The target is a BrnT family toxin from Phyllobacteriaceae.

Target sequence: MKFEWDEEKYETNKAKHGIVFDLIHDFDILTALVVEDDRFDYGETRLVGIGLIHTRIMVVVYTERGDVVRVISLRKANRKEIRFYVENL

Starting nanobody sequence: EVQLVESGGGLVQPGGSLTLSCAASGSTFEIYKMAWYRQAPGKKRELVAGIVGEDRTKYMDSVKGRFTISRDNAKNSVYLQMNSLRAEDTAVYYCAAASTTRLALQYWGQGTLVTVSS

Folding the sequences together gives this model.
Amino acid sequence: MKFEWDEEKYETNKAKHGIVFDLIHDFDILTALVVEDDRFDYGETRLVGIGLIHTRIMVVVYTERGDVVRVISLRKANRKEIRFYVENL
Amino acid sequence: EVQLVESGGGLVQPGGSLTLSCAASGSTFEIYKMAWYRQAPGKKRELVAGIVGEDRTKYMDSVKGRFTISRDNAKNSVYLQMNSLRAEDTAVYYCAAASTTRLALQYWGQGTLVTVSS
């Protein structure tokens, strides 16, 4: 699986959340949940994934570009998102 | 478009064995991940086994040592060898798959019933 990101987004995400995008390589796709993010018209389809990186429940916002996953943000799940993930396993 | 078709389910006695097969058709050249899930009545669907890429496998704890997932890329198929079957393995078994860019399973089969009973 191939990943890419905008370097400005990488640094902003690191400053805001303390999380580097490189962790996306450990995202557990076999047990993750994904929905379309249709809250806004972004001009492209954005997807929201919730799943495990190591032992932590994480939330990733991404888009698909050809055969590449473009990471937009990566952070820990909040309490509501953890409950959602656990209840939908 | 990918379609998944499971086969091999049936009735088996405790301690017996079954092999489940899942054949993928359609635009299968992008399939990167394949997995088996199961769902017993009144229970949540649960991951049984998964295979990512060539040979990276994952198993739920209760099936380790009894079940083996394998993949035949030439046939676009995934298999689940189930040995030492127990009553608690009774469920509908679903094949699932995902493409190289999807961070979750996106294609699902219709399911095949496995009943473990005397």

Nothing here is measured: all structures and effects on binding are computed predictions.

What happens with A to S at position 35 of the binder, numbering sequentially along the chain? The modelled interaction gets much weaker. A35, in CDR1, only grazes target L30, and the serine mutant has no reliable pose. A hydroxyl may be unwelcome beside that leucine, though so light a contact hardly explains the size of the loss. The starting design remains the current lead.

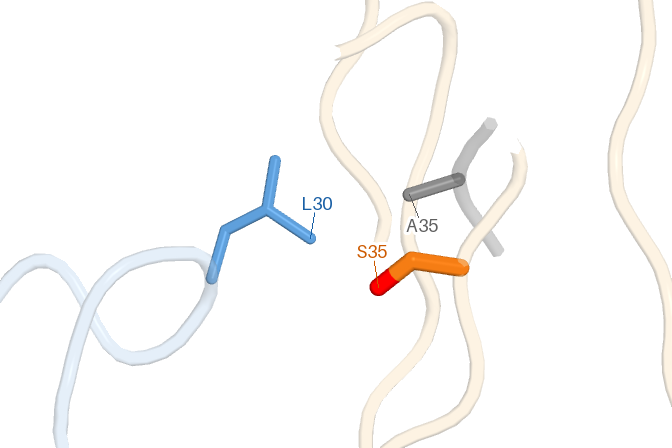
A to S at position 35 beside target L30, with the old side chain gray, the new one orange and the target blue. Here and below, any dashes link polar atoms that lie close in one sampled model; the description keeps to bonds found in a majority of the models.

How does T to Q at position 101, in CDR3, fare? It brings a large predicted loss. T101 hydrogen-bonds to target E64 and rests against E64, D67, V68 and V69. The mutant cannot be placed with confidence. Glutamine can also form hydrogen bonds, but is probably too long for this spot.

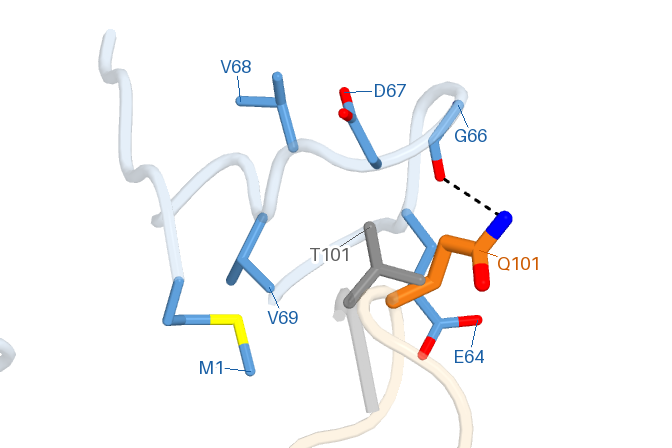
T to Q at position 101, with target E64, D67, V68 and V69.

What about Y to S at position 32 together with T to R at position 101? The predicted loss is large. Binder Y32, in CDR1, only brushes target M1, while T101 supplies the hydrogen bond to target E64. No dependable pose emerges. Arginine might crowd the threonine's site despite the acidic residues nearby, but either mutation could be responsible.

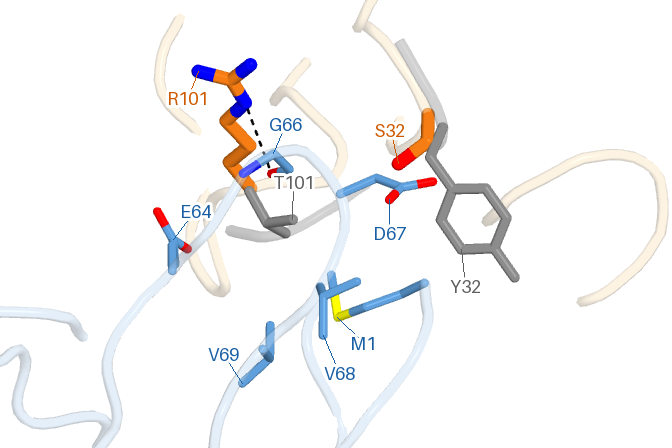
Y to S at position 32 and T to R at position 101, with target M1, E64 and D67.

Does L to V at position 105 make a difference? Yes, the modelled interaction gets weaker. L105, in CDR3, lies against target L30, and the mutant's placement is uncertain. Valine is still hydrophobic, but may be too short to make the same contact.

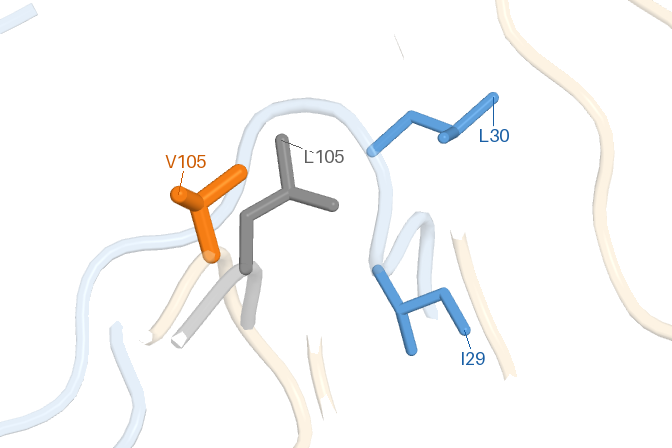
L to V at position 105, near target I29 and L30.

And L to D at position 105? This gives a large predicted loss, with no trustworthy pose. Aspartate would put a negative charge where leucine meets target L30, and shielding a charge from water against a nonpolar side chain is likely to be costly.

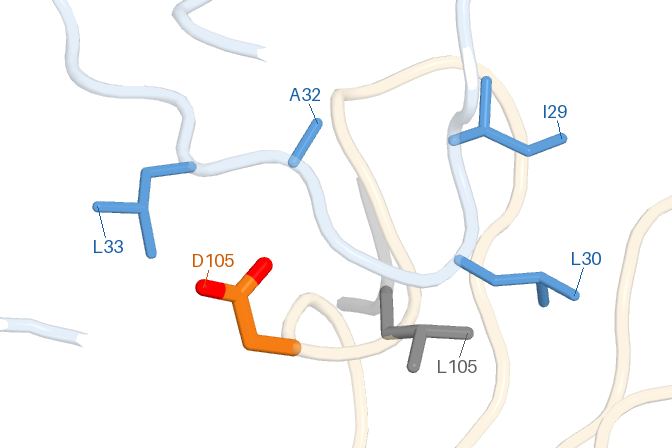
L to D at position 105, laid onto the earlier design's pose, with target I29, L30, A32 and L33.

What comes of pairing T to S at position 100 with A to G at position 104? The modelled interaction gets much stronger, and this mutant becomes the current lead. Position 100 keeps its light contact with target M1 and D67 and now grazes V69. A104 sits against target A32, L33 and V34, whereas glycine only skims I29, A32 and V34.

New packing appears elsewhere: binder V52 with target I29, binder R102 with target V34, and binder L103 with target V60. Smaller residues, and glycine's backbone freedom, may let CDR3 settle more snugly, although neither mutation can be credited alone.

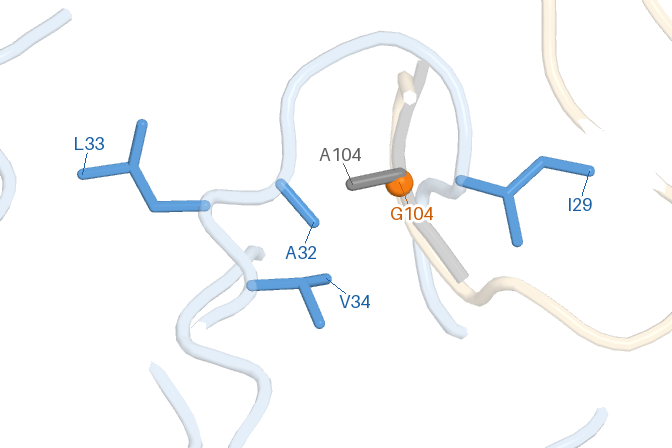
A to G at position 104, with target I29, A32, L33 and V34.

How does the current lead respond to S to F at position 100 plus T to V at position 101? With a large predicted loss. S100 lightly touches target M1, D67 and V69, and T101 hydrogen-bonds to target E64. The mutant has no reliable pose. Valine has threonine's shape without its hydroxyl, and phenylalanine adds considerable bulk, so a lost bond, crowding or both may be at work.

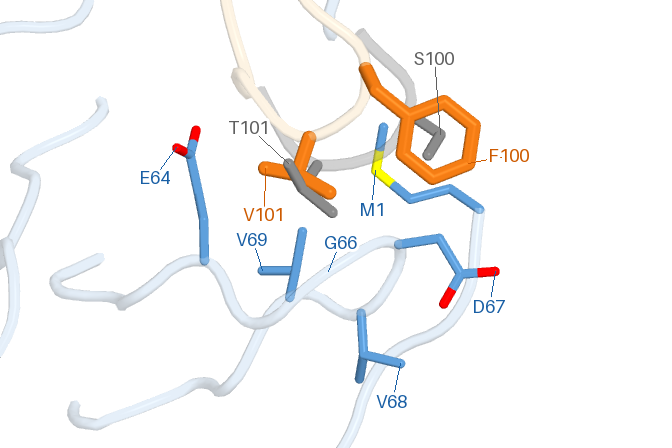
S to F at position 100 and T to V at position 101, with target M1, E64, D67 and V69.

What do Y to S at position 32 and T to R at position 101 do in this background? Again the modelled interaction is far weaker. In the current lead, binder Y32 hydrogen-bonds to the backbone of target M1, so the pair now replaces two hydrogen-bonding residues. The mutant cannot be confidently positioned, and the two effects remain inseparable.

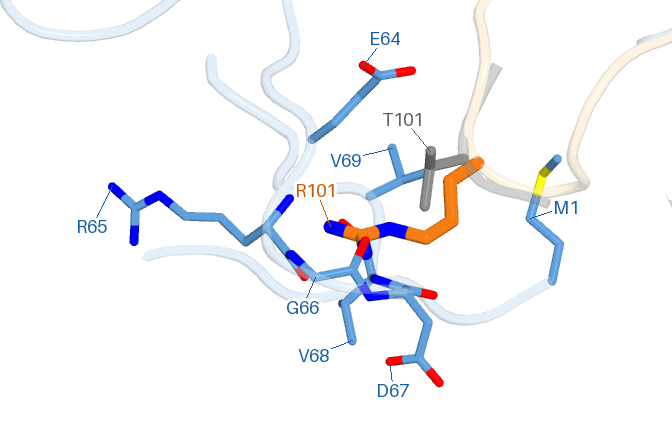
T to R at position 101, laid onto the earlier design's pose, with target M1 and E64 through V69.

Does F to S at position 29, in CDR1, matter? It yields a predicted gain and is carried into the current lead. Neither the phenylalanine nor the serine makes a steady contact with the target, so the contacts do not explain the result. An indirect effect on the shape of CDR1 is one possibility.

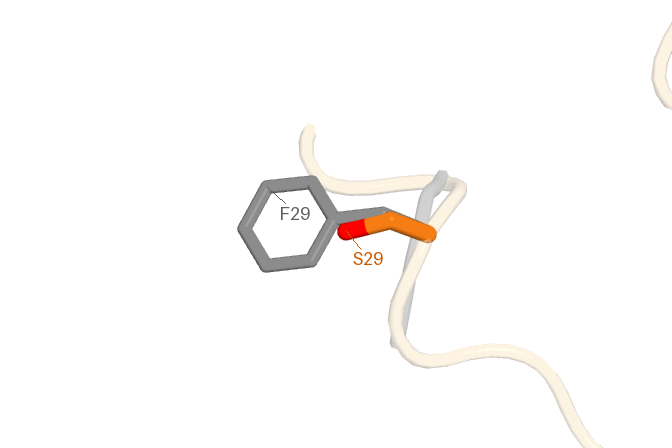
F to S at position 29, with no target residue close enough to draw.

What follows from R to M at position 102, in CDR3? The modelled interaction weakens sharply. R102 forms a salt bridge with target E64 and leans on target V34 and L47. Methionine keeps only the V34 contact. It can mimic arginine's nonpolar stem but not its charged tip, which suggests that pairing with E64 is important.

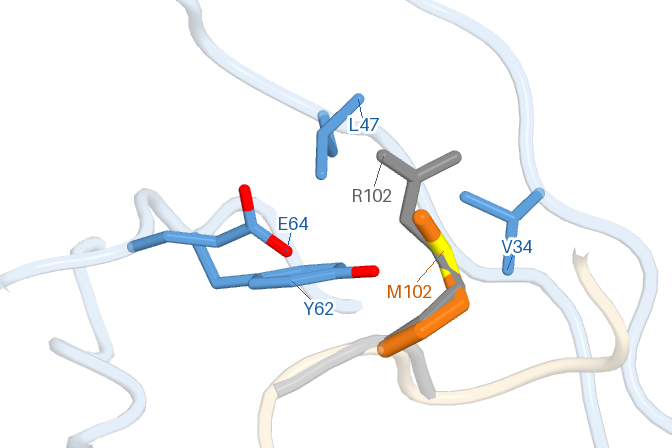
R to M at position 102, with target V34, L47, Y62 and E64.

How about S to L at position 100 combined with L to F at position 103? A large predicted loss results. L103 nestles among target M1, F3, F27, V60 and Y62, and its backbone hydrogen-bonds to Y62. No convincing pose is found for the mutant. This hydrophobic pocket may be too tight for a rigid ring, but the larger residue at position 100 could equally be the cause.

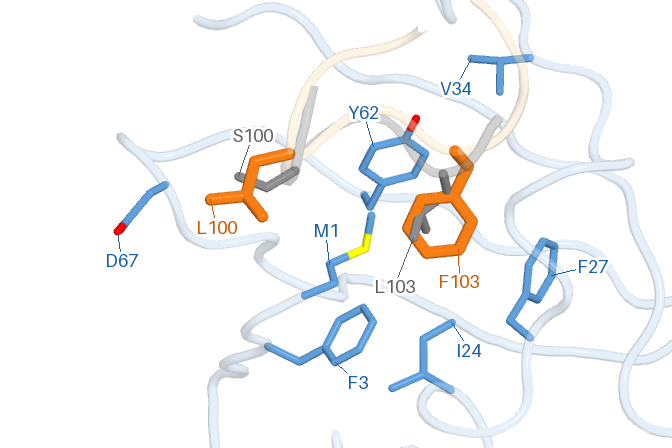
S to L at position 100 and L to F at position 103, with target M1, F3, F27, Y62 and D67.

What does L to V at position 105 do to the current lead? It makes the modelled interaction much weaker. Here leucine lightly touches target I29, L30 and A32, and valine no longer reaches L30. Binder L103 also trades its contact with target V60 for one with I29. The shorter, beta-branched side chain may therefore disturb the seating of the loop.

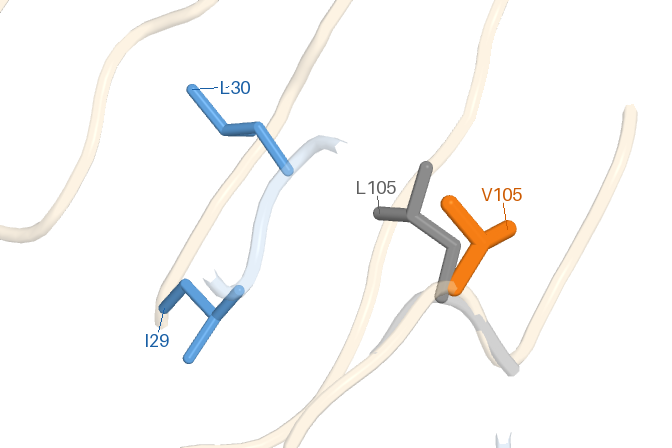
L to V at position 105, beside target I29 and L30.

What if S to L at position 100 comes with G to F at position 104? This mutant shows a large predicted loss. S100 only brushes target M1, D67 and V69, and G104 skims target I29, A32 and V34. With both enlarged, the binder's placement becomes uncertain. Phenylalanine suits those nonpolar neighbours chemically, but there may be no room for it where glycine lies so close. The leucine could also be to blame.

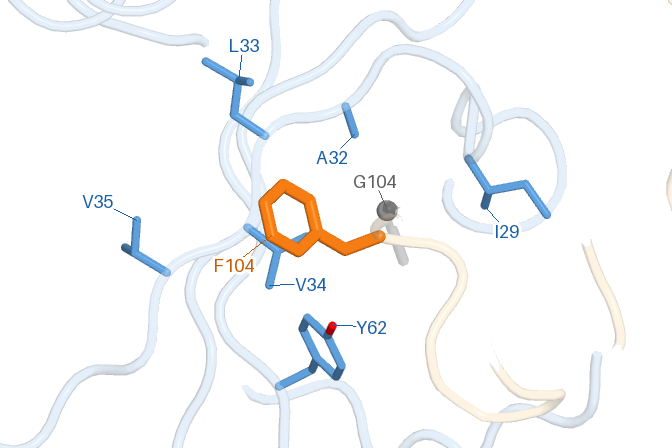
G to F at position 104, laid onto the earlier design's pose, with target I29, A32, L33, V34 and Y62.

What is the effect of Y to L at position 32 with M to V at position 34, both in CDR1? The predicted loss is large. Y32 lies against target M1 and hydrogen-bonds to its backbone, while leucine makes no lasting contact. Position 34 grazes target L30 either way. Binder K33 picks up target M1 and binder L103 picks up target I29, evidently without compensating. Losing tyrosine is a plausible cause, but residue 34 usually points into a nanobody's core and could matter too.

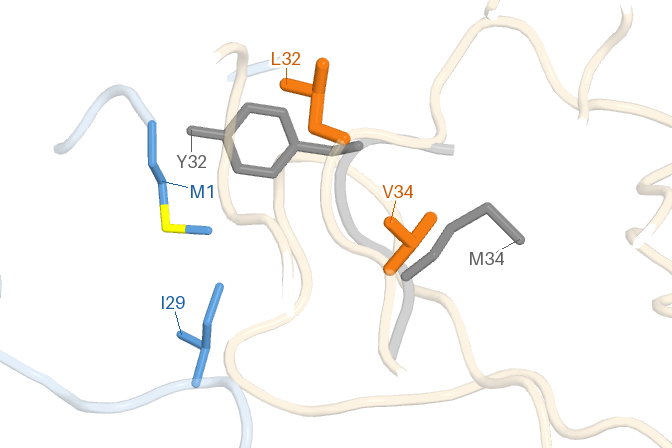
Y to L at position 32 and M to V at position 34, with target M1 and I29.

How does K to A at position 33, in CDR1, turn out? The modelled interaction gets stronger, and the mutation joins the current lead. Lysine rests on target I29 and L30, while alanine keeps only I29. Binder Y32 now packs against target I29, and binder L103 against target I24 and I29, though binder T101 and R102 lose their packing with target V69 and V34, respectively. Removing a long, charged side chain from this hydrophobic patch may let its neighbours move closer.

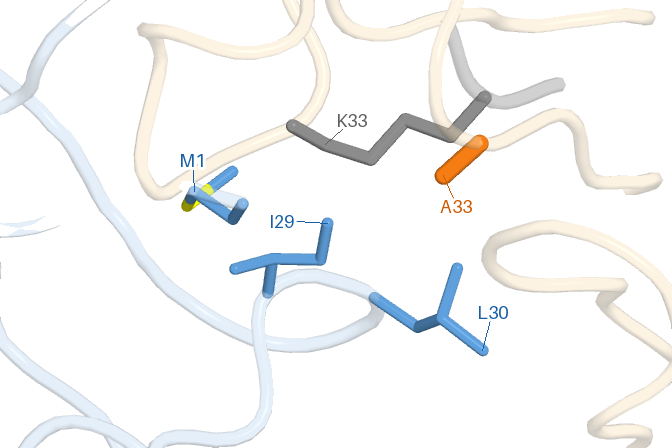
K to A at position 33, with target M1, I29 and L30.

What does R to K at position 102 bring? A predicted loss. Lysine, like arginine, forms a salt bridge with target E64 and lies against target L47, so the contacts do not account for the difference. Arginine's broad, flat tip may offer better hydrogen-bond geometry than lysine's single amino group.

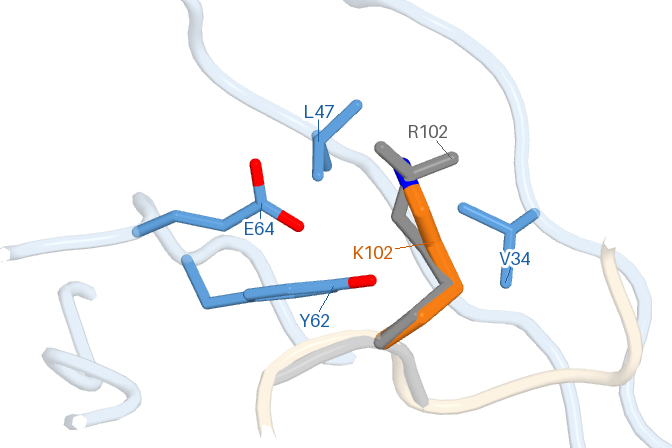
R to K at position 102, with target V34, L47, Y62 and E64.

And how does L to D at position 105 fare in this background? The modelled interaction is much weaker. Leucine sits against target L30 in the current lead, and the aspartate mutant cannot be reliably placed. As before, a short, charged side chain seems a poor match for this nonpolar surface.

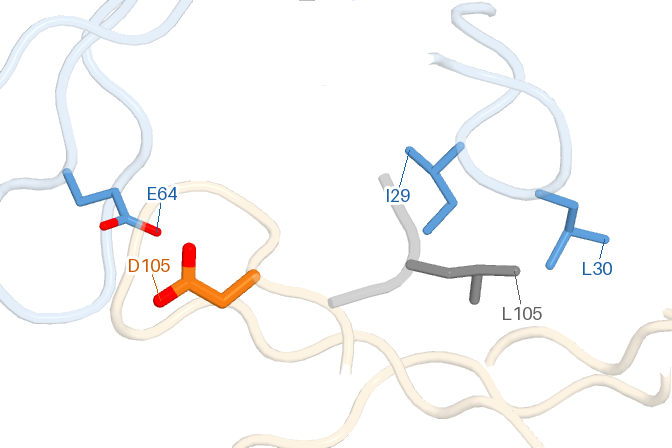
L to D at position 105, laid onto the earlier design's pose, with target I29, L30 and E64.

Which design ranks highest overall? The one combining F to S at position 29, K to A at position 33, T to S at position 100 and A to G at position 104. Its modelled interaction is much stronger than the starting design's, and its interface is predicted with confidence.

Final nanobody sequence: EVQLVESGGGLVQPGGSLTLSCAASGSTSEIYAMAWYRQAPGKKRELVAGIVGEDRTKYMDSVKGRFTISRDNAKNSVYLQMNSLRAEDTAVYYCAAASSTRLGLQYWGQGTLVTVSS

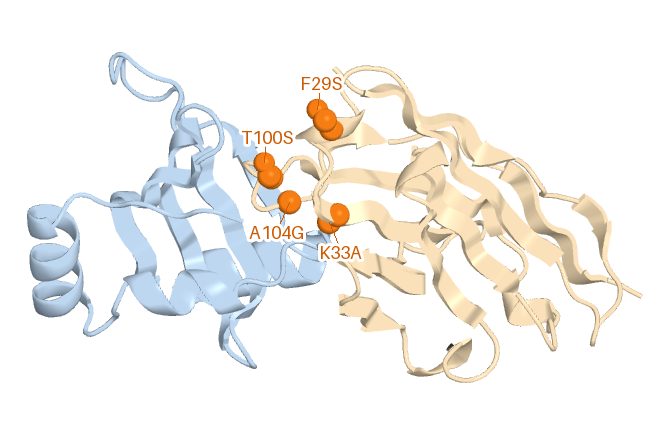
The whole final complex, with the target pale blue, the binder pale orange and the side chains that differ from the start as orange spheres.

What does this target want from a binder? The predictions favor a CDR3 with leucine at position 103, filling the hydrophobic pocket of target M1, F3, I24, F27, I29, V60 and Y62. Beside it, they favor two partners for target E64: a compact, hydrogen-bonding threonine at 101 and a salt-bridging arginine at 102, which lysine does not fully replace. Small residues at 100 and 104, serine and glycine, do best as a pair.

Around target I29 and L30, the preference is for nonpolar contact, supplied by binder Y32, A33, L47, V52 and L105. Polar contacts complete the modelled interface, though no mutant tests them: binder K58 pairs with target D28, and binder Y37 and K44 hydrogen-bond to the backbone of target L30 and E87, respectively. Away from the interface, serine is favored over phenylalanine at binder position 29.

The predictions argue against charged or polar side chains at binder positions 33, 35 and 105, a shorter residue at 105, a longer one at 101, and removing the charge at 102. Adding bulk at 100, 103 or 104 and replacing Y32 also look unfavorable, although those changes appear only in double mutants.